# Changing a minibinder against a clostridial BFN domain

The target, a BFN domain-containing protein from Clostridia: MFFIIQVKVKGIGTSQNGESYAVLLSDMEETKILPIVVGSYEAQGIISALKGQQPPRPMTYDLTKSMCDHLGGDIEKIVITEVKDDIFYANIYLSQDKTETFQIDSRPSDAIAMALRYEAPIYINFQLIEFTCDYEDLIDEQNDAR

The starting binder, 63 residues long: NRPARFRAPGVLEGVRYVVFQLGSDPDAWVVVSVDPDDRLTVEVLDRPGPRVTELLREWRARQ

The predicted pose of the binder on its target:
């Protein structure tokens, strides 16, 4: 049985040298958080979509959206499916003319960047809970009472 | 697109943290904290530093 949990981008952090970023996902009730480490270009693609910024020249994600749109494509959802050999995998669920659906293999960073541009829901496979931590560890002052 | 593995929660100087590590890399860490206004701060570190070292030590002592 394959269960998915809807998530959202909660925040993005960077290293001091600006070459590494962490995209922080949370469930919609903000009880769990999941970090995914990505490169600077992927992070900027996610950031630009979150802020609604349109750069002077299209990023690869904007170009991809334009190509998809011209072919009648839309993104129904994305799902971060598994970790295999310390690498996250994701699927983009693409429809064409709202009838035919395709599953496209993707890195989570690219899938997130595209999902945000299409305002499509983002999910993780429930099995990925083992890679999360409880949000309460960040906000509950009494976590160390025992 | 790599997973970061949870290593420790903790409190330092009144601030709550959770710490993740990329694989077993001693120099690759993600530190998440929450300020009083419920804003998340996410930091990616290229070395553990004293915060991570202390959080790990305290958590391991409690296990």
């Amino acid at each position: 049985m394959f269960f998915i949990i809807q998530v959202k981008v909660k925040g993005i952090g960077t290293s001091q040298n600006g070459e590494s970023y962490a995209v922080l996902l949370s469930d919609m009730e903000e009880t769990k958080i999941l970090p995914i480490v990505v490169g600077s270009y992927e992070a900027q693609g996610i950031i630009s979509a979150l802020k609604g910024q349109q750069p002077p020249r299209p990023m690869t994600y904007d170009l991809t959206k334009s190509m998809c749109d011209h072919l009648g494509g839309d993104i129904e959802k994305i799902v971060i499916t598994e970790v295999k050999d310390d690498i996250f995998y994701a699927n983009i669920y693409l429809s064409q003319d709202k009838t035919e659906t395709f599953q496209i293999d993707s890195r989570p960073s690219d899938a997130i960047a595209m999902a945000l541009r299409y305002e499509a829901p983002i999910y993780i496979n429930f099995q990925l809970i083992e890679f999360t931590c409880d949000y309460e560890d960040l906000i509950d002052e009494q976590n160390d009472a025992r | 697109n790599r997973p970061a593995r949870f290593r420790a929660p903790g409190v330092l100087e009144g601030v709550r943290y959770v710490v993740f590590q990329l694989g077993s890399d001693p120099d690759a860490w993600v530190v998440v904290s929450v300020d009083p206004d419920d804003r998340l701060t996410v930091e990616v570190l290229d070395r553990p530093g004293p915060r991570v070292t202390e959080l790990l030590r305290e958590w391991r002592a409690r296990q």

The binder has four strands and a helix. Its N-terminus lies near target V37, F88 and S109, while its strands cover a largely hydrophobic surface that includes target A22, L24, P35, C133 and L138. Nothing here rests on measured binding; every structure and effect is predicted. Each trial alters the working design, meaning the best so far, and is compared with it.

## Trial 1

Q: Binder E43, on strand 4, only grazes target T14. Is predicted binding tighter or looser after E43T?

A: Much looser, and the variant cannot be placed reliably on the target. Losing so faint a contact does not explain this. We keep the starting design.

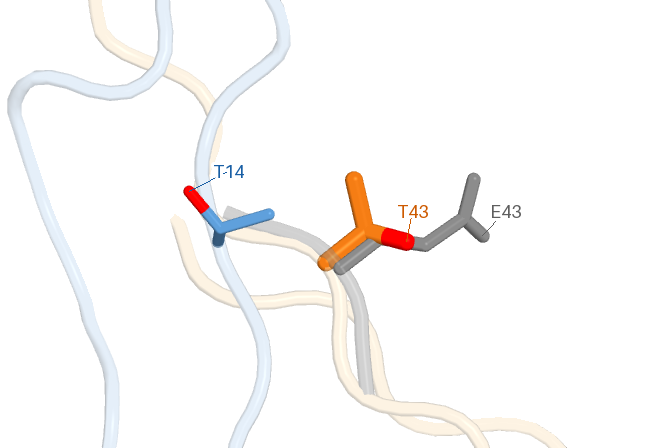
E43T near target T14, with the old side chain gray, the new one orange and target residues blue, as in all the close-ups. The close-ups each come from a single predicted structure, whose polar contacts are dashed; the discussion ignores those that don't recur across predictions.

## Trial 2

Q: Binder V18, on strand 2, rests against target C133 and L138. A colleague expects V18Y to bind more poorly. Do the predictions agree?

A: No, it is predicted to bind more strongly, and becomes the working design. Tyrosine contacts target I33, C133 and Y135 and hydrogen-bonds to the Y135 backbone. Binder V42 also gains target I12, while binder A4 loses target P35. The longer ring probably helps by filling hydrophobic space and delivering a hydroxyl to a polar partner.

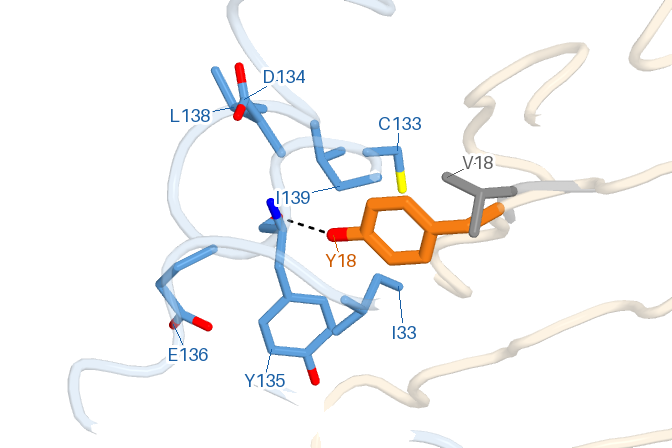
V18Y among target I33, C133, Y135 and L138.

## Trial 3

Q: Consider R5W/L40Y. Binder R5, on strand 1, lies against target F131, and L40, on strand 4, against target K10 and L24. Does the pair raise, lower or preserve predicted binding?

A: It lowers it sharply and is dropped. Both rings keep the old partners without adding any, and binder R16 loses target I139. The bulk may fit poorly, but neither change can be singled out.

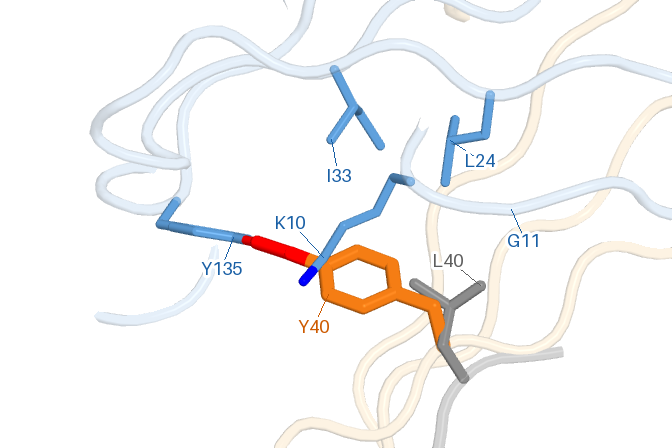
L40Y beside target K10, L24 and Y135.

## Trial 4

Q: Binder V19, on strand 2, has no lasting contact with the target. Does V19A show enhanced predicted affinity?

A: No, diminished, so the working design stands. Alanine makes no contact either, leaving no explanation at the interface. Valine generally suits strands better, so the cost may lie within the binder.

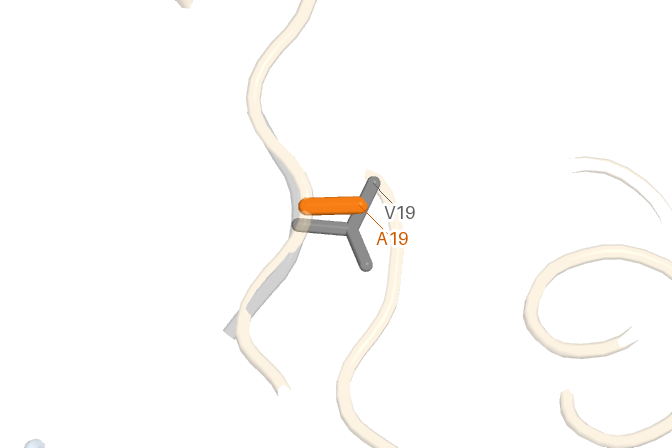
V19A, with no target residue near enough to draw.

## Trial 5

Q: Binder V42, on strand 4, sits on target I12, G13 and L24. How would you summarise the predicted consequence of V42F?

A: Greatly reduced binding, and we keep valine. Phenylalanine retains only target G13. Binder V30 loses target A22, binder V34 loses target Y135, and binder V44 loses its backbone hydrogen bond to target T14. The ring is probably too large and wedges the strand away.

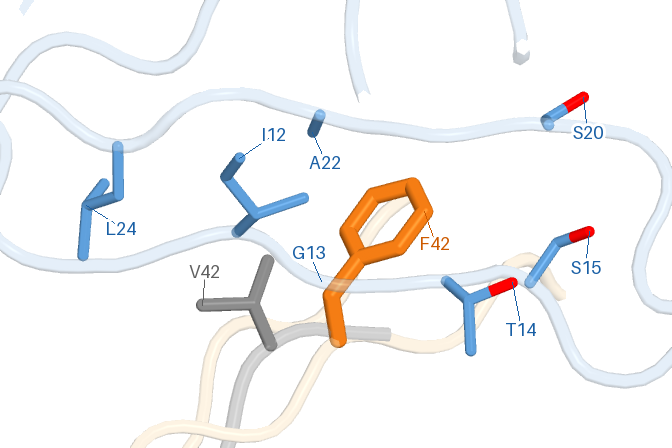
V42F against target I12, G13, T14 and L24.

## Trial 6

Q: Binder A4, on strand 1, brushes target P35 and F131, and W59, in the helix, brushes target Q142. Tighter or looser modelled binding after A4F/W59Q?

A: Far looser, so neither change stays. F4 settles on target P35 and V37, but binder L22 loses V37, and Q59 makes no stable contact. The new ring may displace its neighbour, or removing tryptophan may unsettle the binder's fold; the pair cannot tell us which.

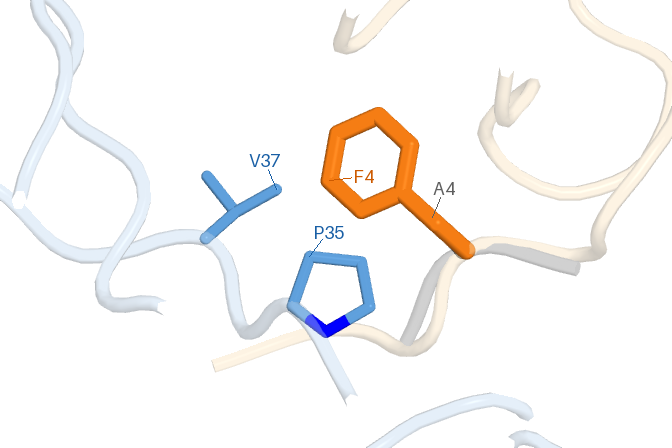
A4F next to target P35 and V37.

## Trial 7

Q: Binder V11, on strand 1, is clear of the target. Binder V44, ending strand 4, touches target T14, S15, S20, Y21 and A22 and shares a backbone hydrogen bond with T14. My colleague expects V11I/V44Y to bind more poorly. Is that the prediction?

A: Yes, far more poorly, with no trustworthy pose, and the pair is discarded. Tyrosine might overcrowd valine's close surroundings, though V11I could contribute too.

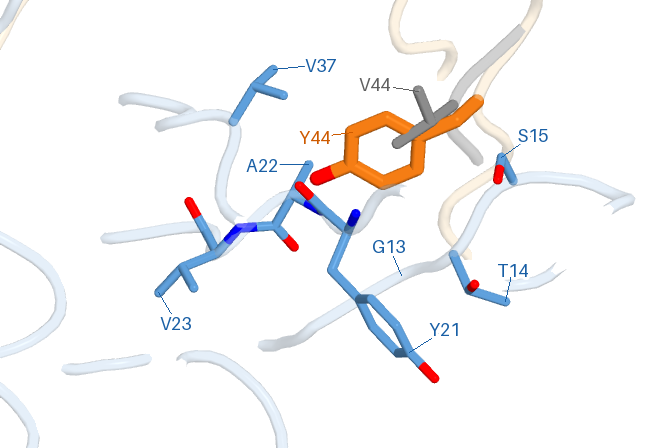
V44Y laid onto the earlier design's pose, near target T14, S15, Y21 and A22.

## Trial 8

Q: Consider Y17F, which removes a hydroxyl from a binder strand 2 residue with no regular target contact. Does it raise, lower or preserve computed binding?

A: It lowers it a great deal, so tyrosine stays. Phenylalanine just skims target L138, which does not account for the loss. The hydroxyl may matter to the binder's own structure.

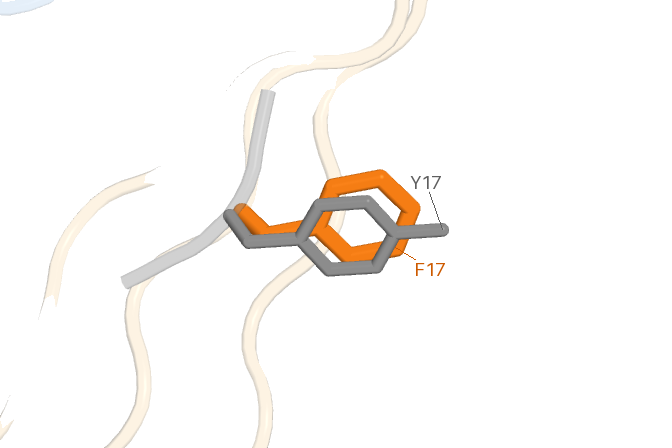
Y17F, with no target residue close enough to show.

## Trial 9

Q: Binder P9, on strand 1, scarcely reaches target Q142, and E58, in the helix, has no persistent target contact. Does P9A/E58L show enhanced predicted affinity?

A: Yes, enhanced, and both changes join the working design. A9 now rests on target L138, while L58 stays off the target. Replacing proline restores a backbone NH, which could suit the strand, and leucine could steady the helix. Their contributions cannot be separated.

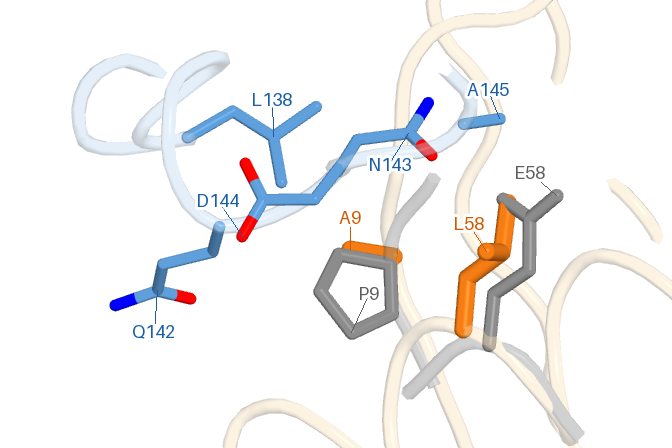
P9A/E58L, with target L138 and Q142 to A145.

## Trial 10

Q: Binder D46, in the loop after strand 4, has no settled target partner. What, in summary, is D46E predicted to do to binding?

A: Leave it essentially unaltered, so the change is not adopted. The longer side chain hydrogen-bonds to target N17, and binder V32 gains target I33. A bond at the rim probably earns little, since water offers similar partners.

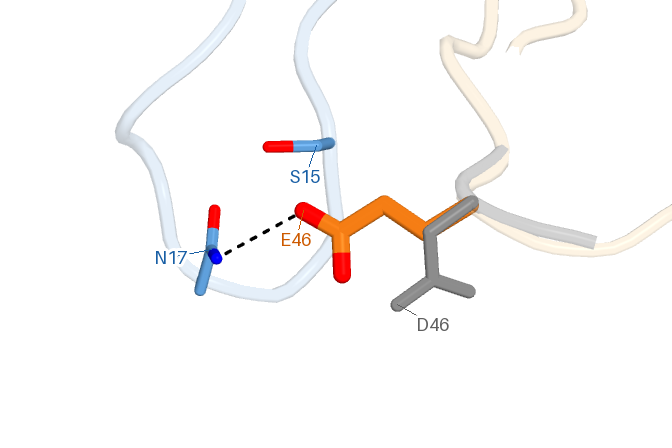
D46E near target S15 and N17.

## Trial 11

Q: Neither binder V19 nor G23, in the loop after strand 2, holds any steady target contact. Tighter or looser predicted binding after V19A/G23I?

A: Much tighter, and both changes are carried forward. A19 still makes no contact, but I23 lies against target D86 and F131. Binder R2 adds packing against target V37, and binder V30 gains target P35. V19A alone was unfavourable in an earlier design, which points toward isoleucine covering the F131 ring. That remains an inference, as G23I is not tested alone.

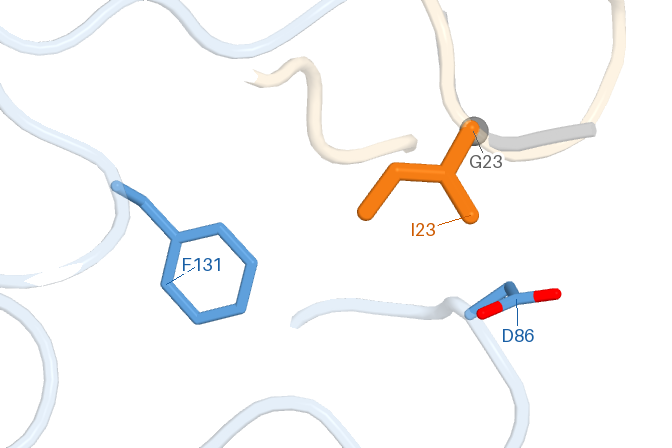
G23I beside target D86 and F131.

## Trial 12

Q: Binder V32, on strand 3, contacts target L24 and I33. A colleague thinks V32L will bind more poorly. Does the modelling bear that out?

A: Yes, predicted binding falls, and valine stays. Leucine adds target Y135, but binder Y18 and F20 both lose target I33, and binder V30 loses target P35. The longer side chain seems to gain its contact at its neighbours' expense.

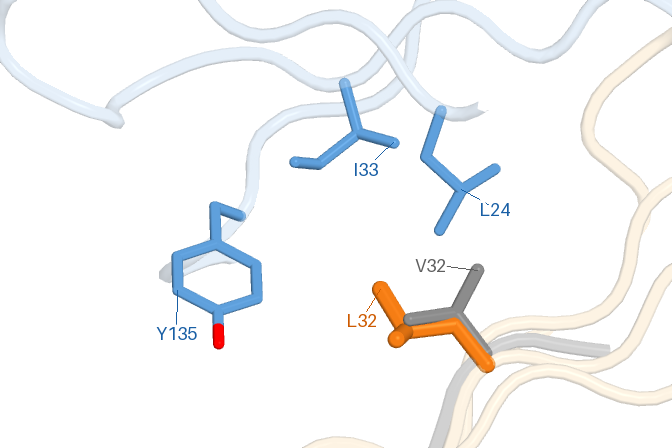
V32L among target L24, I33 and Y135.

## Trial 13

Q: Consider R16E/Y18F, both on binder strand 2. R16 touches target L138; Y18 touches target I33, C133, Y135 and L138 and bonds to the Y135 backbone. Is predicted binding raised, lowered or preserved?

A: Lowered, so we set the pair aside. E16 adds target I139, while F18 loses L138 and the hydrogen bond. The missing hydroxyl is a plausible cause, but so is placing glutamate near the target's acidic tail.

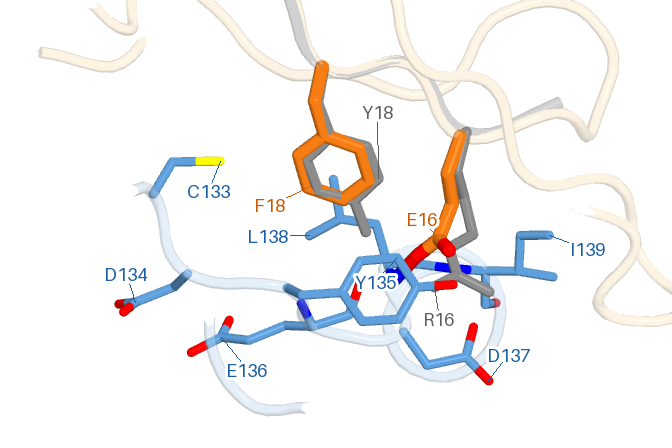
R16E/Y18F along target C133 to I139.

## Trial 14

Q: Binder R16 leans on target L138, and binder L40 on target K10, L24 and Y135. Does R16A/L40R show enhanced computed affinity?

A: No, it is greatly diminished, and neither change is kept. A16 still touches L138. R40 hydrogen-bonds to Y135 but loses L24 and brings its positive charge close to K10. Binder V11 and G14 also gain contacts in the target's tail. Repulsion and lost hydrophobic packing could explain the drop, though R16A may share in it.

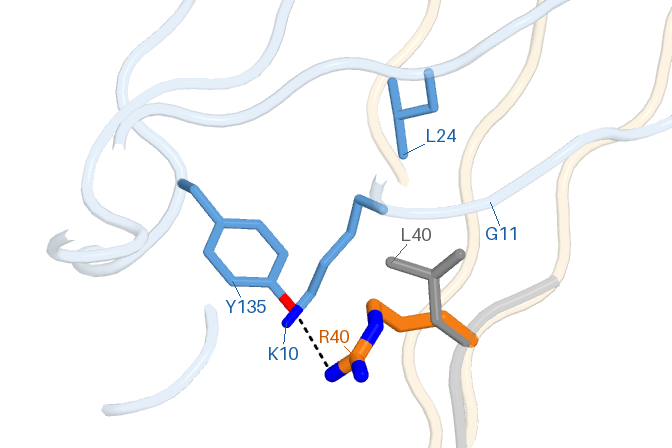
L40R near target K10, L24 and Y135.

## Trial 15

Q: Binder F20, on strand 2, covers target I33, P35 and C133. Can you sum up the predicted effect of F20Q?

A: Severely reduced binding, so phenylalanine remains. Glutamine holds only P35. A flexible polar side chain is probably a poor substitute for a ring spanning three nonpolar partners.

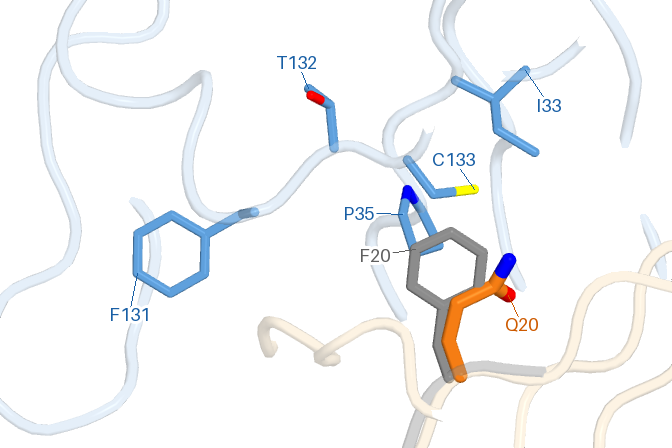
F20Q facing target I33, P35 and C133.

## Trial 16

Q: Binder V11 now touches target L138 and D140, and V30, on strand 3, touches target A22 and P35. Tighter or looser modelled binding after V11N/V30M?

A: Far looser, and the pair is dropped. N11 adds target I139 and hydrogen bonds to the backbone of target L138 and E141, while M30 keeps its partners. Binder R62 gains a salt bridge to target E141, and binder N1 gains target R107. However, binder V42 loses target I12, and binder V44 loses target T14, backbone bond included. Loosening strand 4 may outweigh the gains, though we cannot assign it to either change.

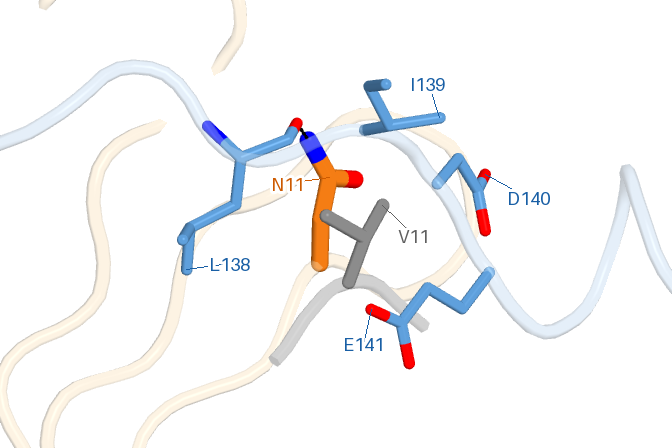
V11N alongside target L138, I139, D140 and E141.

## Trial 17

Q: Binder R16 contacts target L138, and binder V32 contacts target L24 and I33. My colleague believes R16I/V32M binds more poorly. What is predicted?

A: Poorer binding, as your colleague expects, so the working design stands. I16 adds target I139 and Q142, M32 adds target Y135, and binder R62 pairs with target E141. Yet binder Y18 and F20 lose target I33 and binder V30 loses target P35, exactly as with V32L. That repetition suggests crowding at position 32, although R16I is not isolated.

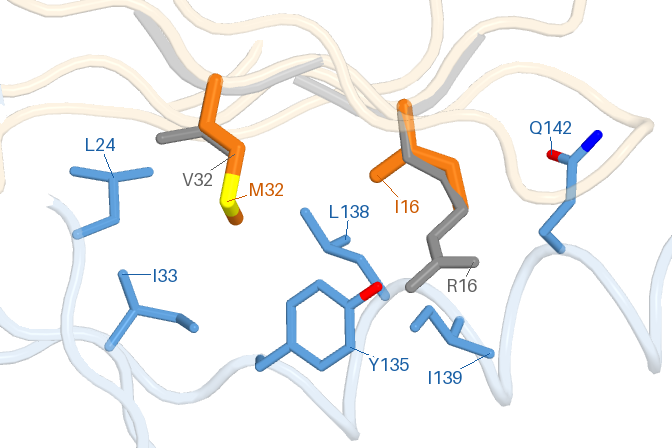
R16I/V32M with target L24, I33, Y135, L138, I139 and Q142.

## Trial 18

Q: Consider P3V. Binder P3, in the N-terminal loop, nestles against target V83, D86, F88 and F131. Does the change raise, lower or preserve predicted binding?

A: It roughly preserves it, and proline stays. Valine keeps those partners, adds target I87 and uses its backbone NH to bond with the D86 backbone. Binder I23 loses target F131, however, so gain and loss may cancel.

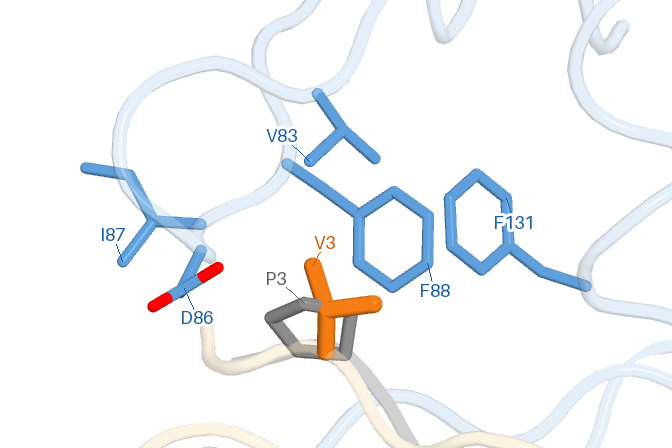
P3V among target V83, D86, I87, F88 and F131.

## What this target wants

The best design comes from trial 11 and carries P9A/V18Y/V19A/G23I/E58L. Its pose is confidently modelled, and it is predicted to bind far better than the start.

Its sequence: NRPARFRAAGVLEGVRYYAFQLISDPDAWVVVSVDPDDRLTVEVLDRPGPRVTELLRLWRARQ

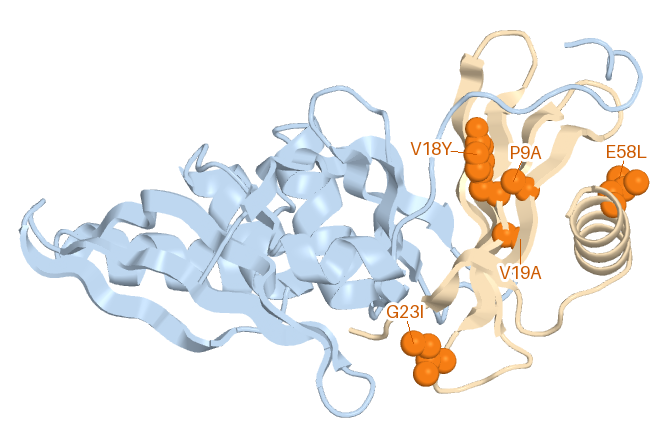
The final complex, with the target pale blue, the binder pale orange and side chains that differ from the start as orange spheres.

The predictions favor two aromatic residues at the centre: binder F20 over target I33, P35 and C133, and binder Y18 beside it, bonding to the target Y135 backbone. Around them they favor compact hydrophobic residues, with valine at binder positions 32 and 42. Binder V30, L40 and V44 are best left alone, though each was changed only in a pair.

Backbone hydrogen bonds hold the ends of the modelled interface, joining binder N1 and R2 to target F88 and V37, and binder V44 to target T14. Binder position 3 accepts proline or valine. The favored design also places binder I23 on target F131 and binder A9 on target L138, each introduced with a second change.

The predictions argue against extra bulk at binder positions 32 and 42, glutamine at 20 and, more tentatively, positive charge beside target K10. Binder Y17 and E43 are worth keeping despite little or no target contact. Added contacts at the rim bring no predicted benefit where the central packing or strand 4 gives way.